Side-chain substitutions in a nanobody directed at RamA

An arginine on a helix of RamA, a transcriptional activator from Klebsiella pneumoniae, met the starting nanobody in two ways: it packed against a valine and paired its charge with an aspartate. The surrounding site was mostly helical, with exposed leucines and a run of acidic residues. All structures and changes in binding described here were computed from predicted interfaces, not measured.

Target sequence: MTISAQVIDTIVEWIDDNLHQPLRIDDIARHAGYSKWHLQRLFLQYKGESLGRYIRERKLLLAARDLRDTDQRVYDICLKYGFDSQQTFTRVFTRTFNQPPGAYRKENHSRAH

Starting nanobody: EVQLVESGGGLVQPGGSLRLSCAASGFGFRYYLMGWFRQAPGQEREFVALIKGVSGRTDYSDSARGRFTISRDNAKNTVYLQMNSLKPEDTGVYFCAASVSLEGRRVEEYDYWGQGTQVTVSS

Predicted complex (target, then binder):
């Protein structure tokens, strides 16, 4: 594994630790000691997807878990993960999971707690 | 929904080896932290090994370190546990688990669980 690949893996872990708050690419790049453009290029090269897509997809998975495991309102889940609006959240969620958040909850809601 | 199915368990003599597999279904496998836990009769589930999603970093319990190796194949949506130098105290039901979280040493940190596969180490 190259040094650059190891650095990107470390950045992934740092991102994962910070998904509960807004993450600007400038802040991630500053944390990593790279320019914004260099970070995004390396991330795409080593992980095969854009950094922005990675962050969004991770937040969607966490939101889906909250829909399954909690009774939190869809609006509150949207705010929790920093989506710009409930309309935007619903659109990207539906594209990813092939159903809107409310329907996803109805079909998947867990009684495991 | 994520479903996890373990396989590869069986009866083996002390010093032997087994390779466990866990096939995952559902969206986003490459993003999940995957773990193996085990449970002996009368005991709580205990952590064995984990492997993080995109970073691929691993961690092991003290009893597993040096003997067991966790790996994953994201193209096949499968996680593996290679168990070498098996001991009778390794006997138990082995569970595959998946988490969208960043930590995975504790049972409560995992969101999805398999049904388990039995591993028995005895002469």
């Amino acid at each position: 594994m190259t040094i650059s690949a190891q650095v990107i893996d470390t950045i992934v872990e740092w991102i994962d630790d910070n998904l509960h708050q807004p993450l600007r690419i400038d802040d991630i790049a500053r944390h990593a000691g790279y320019s914004k453009w260099h970070l995004q290029r390396l991330f795409l090269q080593y992980k095969g997807e854009s950094l922005g897509r990675y962050i969004r997809e991770r937040k969607l998975l966490l939101a889906a878990r909250d829909l399954r495991d909690t009774d939190q309102r869809v609006y509150d889940i949207c705010l929790k993960y920093g989506f710009d609006s409930q309309q935007t959240f619903t659109r990207v969620f539906t594209r990813t999971f092939n159903q809107p958040p409310g329907a996803y909850r109805k079909e998947n809601h867990s009684r495991a707690h | 929904e994520v479903q996890l199915v373990e396989s590869g368990g069986g009866l083996v003599q002390p010093g032997g080896s087994l390779r466990l597999s866990c096939a995952a279904s559902g969206f986003g496998f490459r993003y999940y932290l995957m773990g193996w836990f085990r449970q002996a009769p009368g005991q709580e589930r205990e952590f064995v090994a984990l492997i993080k999603g995109v970073s691929g970093r691993t961690d092991y319990s003290d009893s597993a370190r040096g003997r067991f190796t966790i790996s994953r194949d994201n193209a096949k949506n499968t996680v593996y546990l290679q168990m070498n130098s098996l001991k009778p105290e390794d006997t138990g039901v082995y569970f595959c688990a998946a988490s969208v979280s960043l930590e995975g040493r504790r049972v409560e940190e995992y969101d999805y669980w398999g049904q388990g596969t039995q591993v028995t180490v005895s002469s």

Residues were numbered sequentially along each chain, without an antibody scheme. The arginine was target R65, and its partners were V100 and D111 in the binder's CDR3. CDR1 lay near target E49 and L61, and CDR2 near target E13 and K47. Each mutant was made from the best design so far, called the parent.

The first mutant, Y32F/V54I/L102N, raised computed binding and became the parent. Binder L102 had rested against target D16 and D17, whereas asparagine formed hydrogen bonds to E13 and D17. Binder F32 still only grazed target L61, and I54 kept valine's contacts with target V12, K47 and Y54. An amide plausibly suited the acidic patch better than leucine did, but the credit could not be divided among the substitutions.

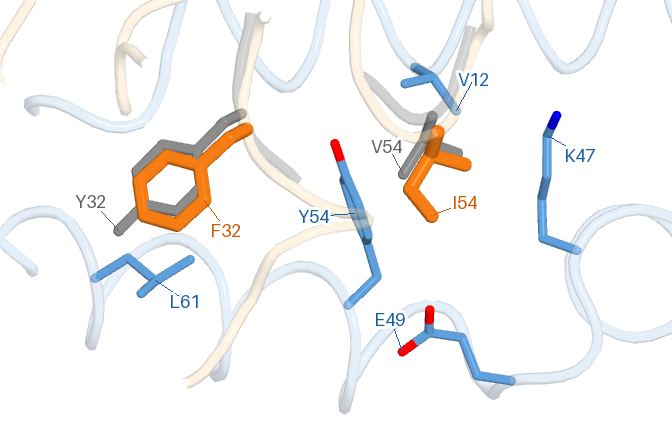
V54I and Y32F near target V12, K47, Y54 and L61, with old side chains gray, new ones orange and target residues blue. Dashes in these pictures mark polar contacts in a single prediction; the description keeps to bonds found in a majority of the models.

Y31K, in CDR1, was disfavored by the calculation. The tyrosine had hydrogen-bonded to target E49 and lain against Y54, E57, R58 and L61. Lysine reached the same residues and made salt bridges with E49 and E57, although binder R30 lost its own bridge to E49. The broad ring probably filled this space better than a flexible chain could.

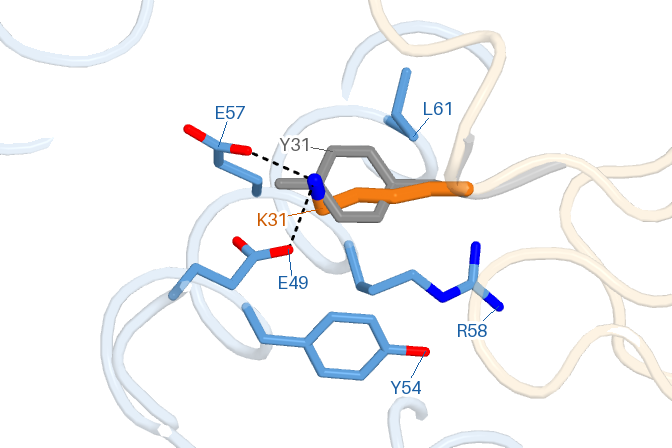
Y31K among target E49, Y54, E57, R58 and L61.

N102H left computed binding about level, and the parent was retained. Histidine lay against target D16 and D17 and kept a hydrogen bond to D17, while giving up asparagine's bonding to E13. Another compact hydrogen-bond donor was apparently tolerated here.

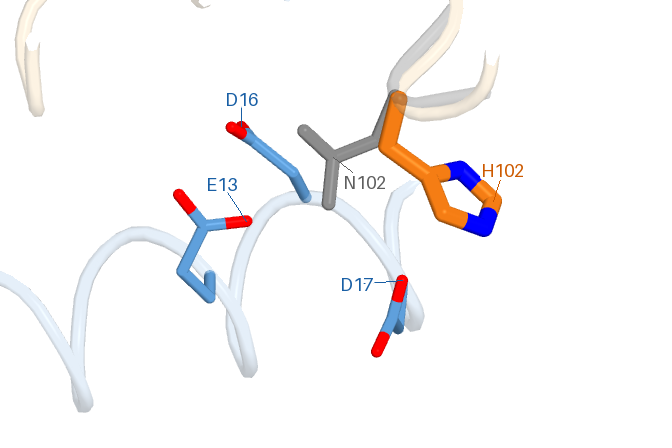
N102H beside target E13, D16 and D17.

R57N, in CDR2, was slightly inferior by the score. Arginine had stretched along target D9, T10 and E13, hydrogen-bonding to T10 and the backbone of Q6. The shorter asparagine scarcely reached E13, so the small penalty probably reflected lost contact with this helix.

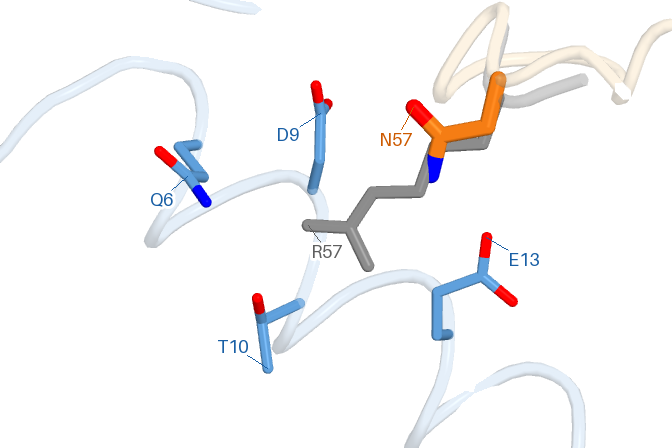
R57N alongside target Q6, D9, T10 and E13.

With R57H/S101Q/N102R, computed binding went down. Binder H57 traded arginine's extended contacts for a hydrogen bond to target E13, Q101 settled against target R65, and R102 exchanged asparagine's hydrogen bonds for a salt bridge to target D17. Binder K52 also lost its bridge to E13. No single substitution could be blamed from this mutant alone.

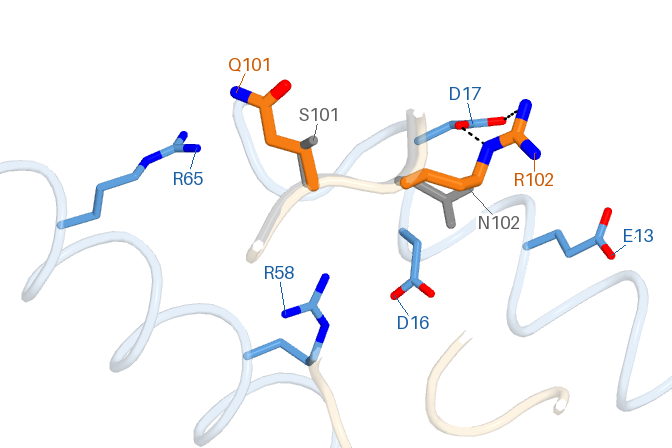
N102R and S101Q near target E13, D16, D17 and R65.

S101E was favored by the calculation and was carried forward. Serine had only brushed target R58 and R65, whereas glutamate packed against R65, formed a salt bridge with it and hydrogen-bonded to target H20. The gain likely came from having both the reach and the charge to engage the arginine.

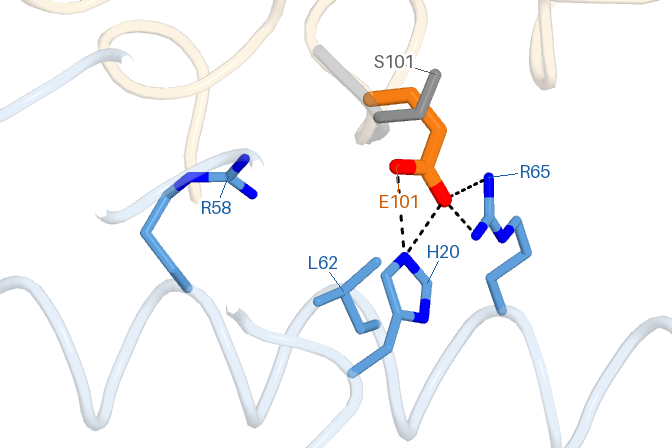
S101E with target H20, R58, L62 and R65.

E101L lowered computed binding relative to this new parent. Leucine still lay against target R65 but could make neither the salt bridge nor the hydrogen bond to H20. Packing alone seemed a poor replacement for the carboxylate.

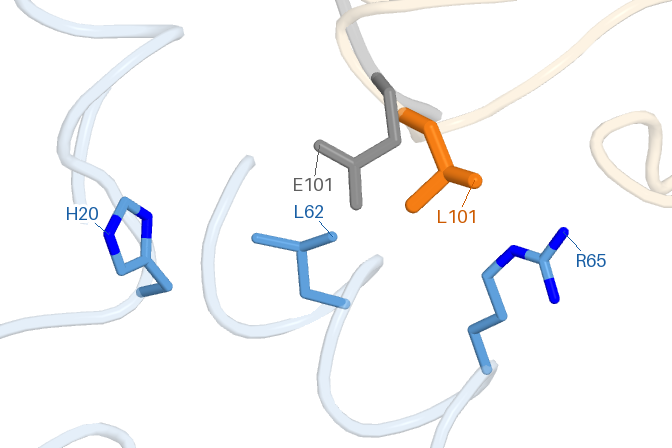
E101L next to target H20, L62 and R65.

I54V/E101T/N102Q was far inferior by the score. Binder V54 preserved isoleucine's contacts, but T101 lost the links to target H20 and R65, and Q102 lost the hydrogen bond to target E13. The contacts pointed toward the CDR3 substitutions, although this mutant did not separate their effects.

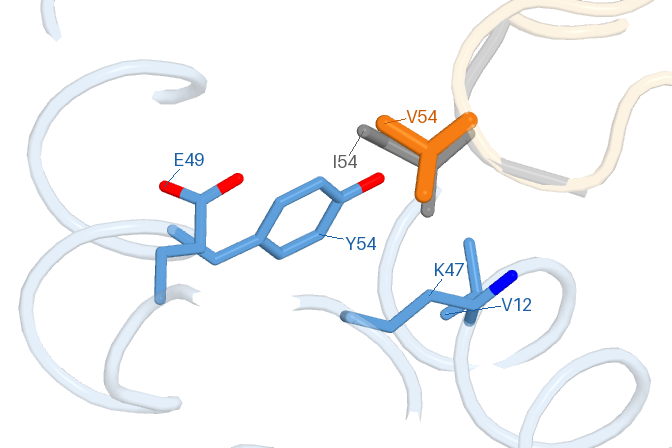
I54V near target V12, K47, E49 and Y54.

N102Q alone also sent computed binding down. Glutamine lost the hydrogen bond to target E13 and made only glancing contact with D16 and R58, while binder K52 lost its salt bridge to E13. Because both side chains end in an amide, the extra methylene probably put that group out of position.

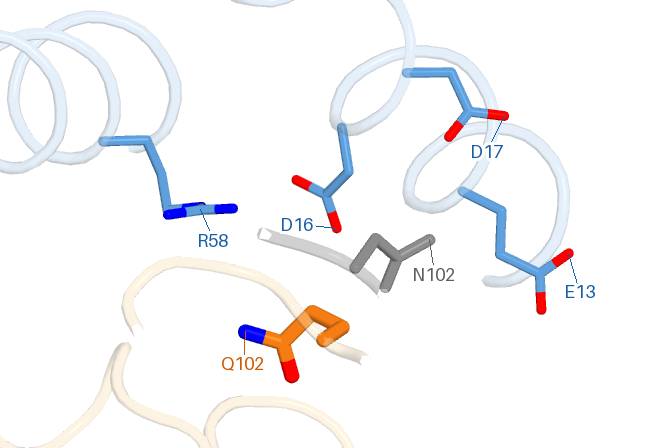
N102Q beside target E13, D16, D17 and R58.

F27Q, in CDR1, was superior by the score and joined the parent. Phenylalanine had touched target E57, L61, T96 and F97, of which glutamine kept only T96 and F97. Elsewhere, binder S55 gained contact with target E13. The contacts did not readily explain the improvement.

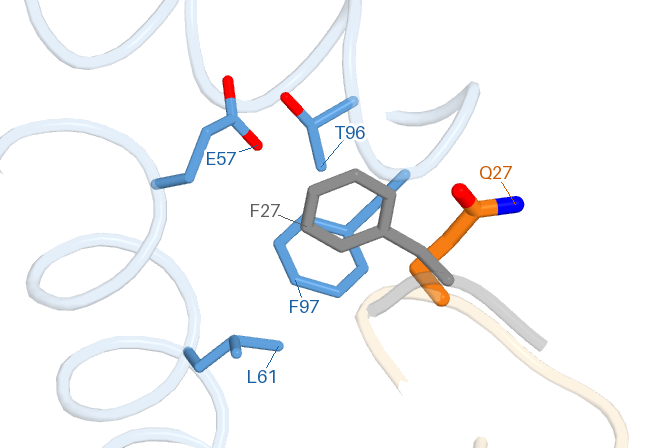
F27Q with target E57, L61, T96 and F97.

The calculation disfavored E101T. Threonine lost the salt bridge to target R65 and hardly reached that residue, much like the original serine. This again suggested that binder position 101 benefited from a longer, acidic side chain.

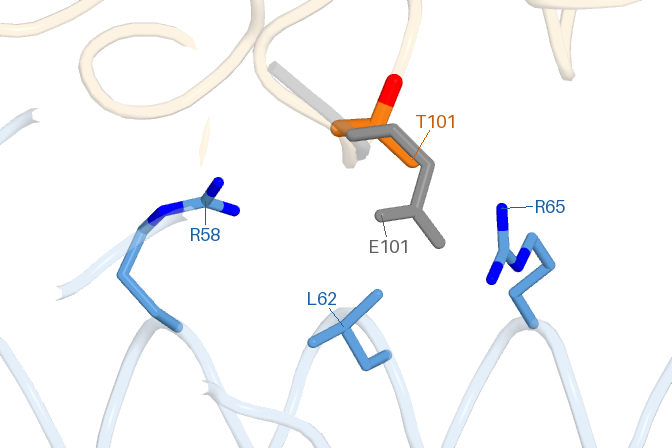
E101T near target R58, L62 and R65.

Q27Y/N102K/D111Y brought computed binding down sharply. Binder Y27 gained a hydrogen bond to target E57, and K102 replaced the hydrogen bonds to target E13 and D17 with a salt bridge to D17. Binder Y111 removed a negative charge from beside target D69, but lost aspartate's salt bridge to R65 and a backbone hydrogen bond with R68. The losses presumably outweighed the gains, with each substitution's share unresolved.

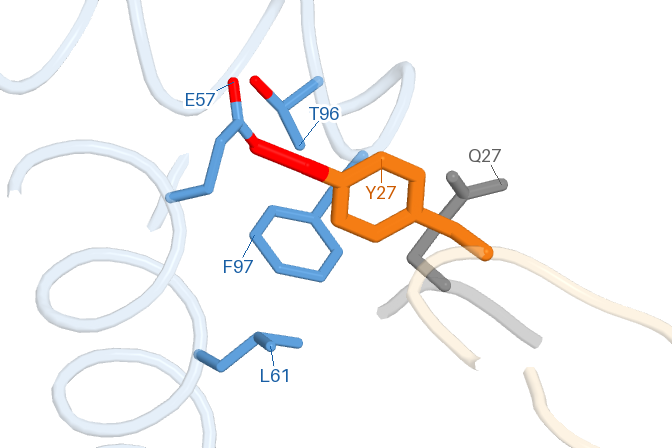
Q27Y among target E57, L61, T96 and F97.

With I54G, computed binding went up, and this mutant became the parent. Isoleucine had packed against target V12, F43, K47 and Y54, whereas glycine kept just the backbone hydrogen bond with K47. Lost packing did not account for a gain, though glycine may have let CDR2 adopt a less strained shape. The result also cautioned against crediting V54I for the first mutant's improvement.

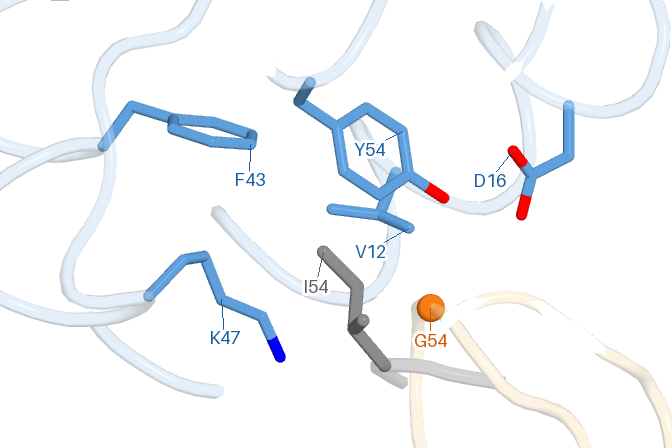
I54G beside target V12, F43, K47 and Y54.

N102R, this time on its own, was strongly disfavored by the calculation. Arginine formed a salt bridge with target D17 but lost asparagine's hydrogen bonding to E13 and D17. Taken with the glutamine and histidine results, this suggested that a compact polar group mattered more here than an opposite charge.

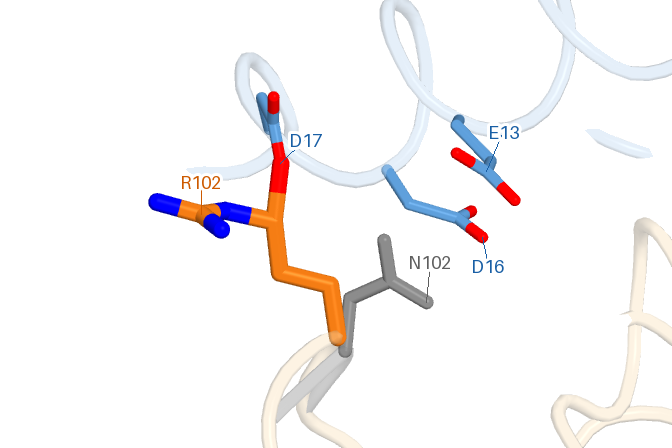
N102R against target E13, D16 and D17.

D111E was probably inferior by the score and was not kept. Glutamate preserved the salt bridge to target R65 and no longer sat close to D69, but the backbone hydrogen bond with R68 disappeared, as did the bond from binder N102 to target E13. The longer side chain may have shifted CDR3.

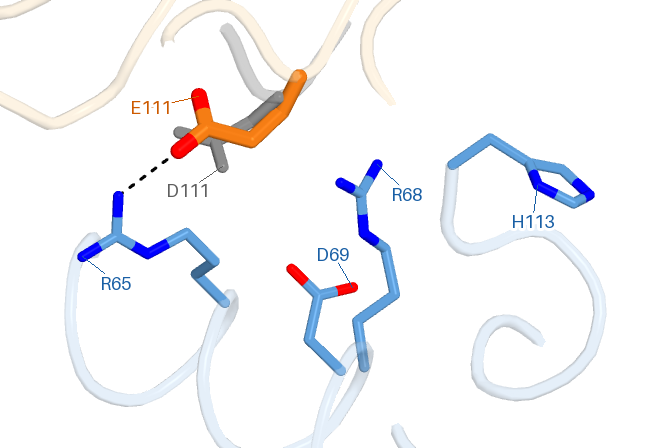
D111E near target R65, R68 and D69.

The best design was therefore the I54G mutant, which differed from the start by F27Q/Y32F/V54G/S101E/L102N. Its computed binding was far above that of the starting nanobody, and its interface was predicted with confidence.

Final nanobody: EVQLVESGGGLVQPGGSLRLSCAASGQGFRYFLMGWFRQAPGQEREFVALIKGGSGRTDYSDSARGRFTISRDNAKNTVYLQMNSLKPEDTGVYFCAASVENEGRRVEEYDYWGQGTQVTVSS

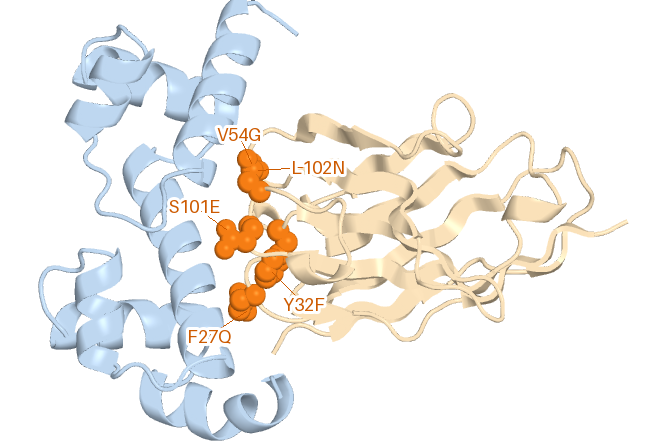
The final complex, with RamA pale blue, the nanobody pale orange and side chains that differ from the start as orange spheres.

Overall, the predictions favored a binder that met target R65 with acidic side chains, glutamate at 101 and probably aspartate at 111. Facing target E13, D16 and D17, they favored a compact hydrogen-bond donor at binder position 102, either asparagine or histidine. Elsewhere on the binder, they preferred tyrosine to lysine at 31, glutamine to phenylalanine at 27, glycine to isoleucine at 54 and, slightly, arginine to asparagine at 57. Binder R30, K52, S55, V100 and Y112 also carried the modelled interface but were never varied, and F32 was never tested alone. The changes to avoid, by these predictions, were long side chains at 102, even positively charged ones, loss of the carboxylate at 101, and trading the ring at 31 for salt bridges.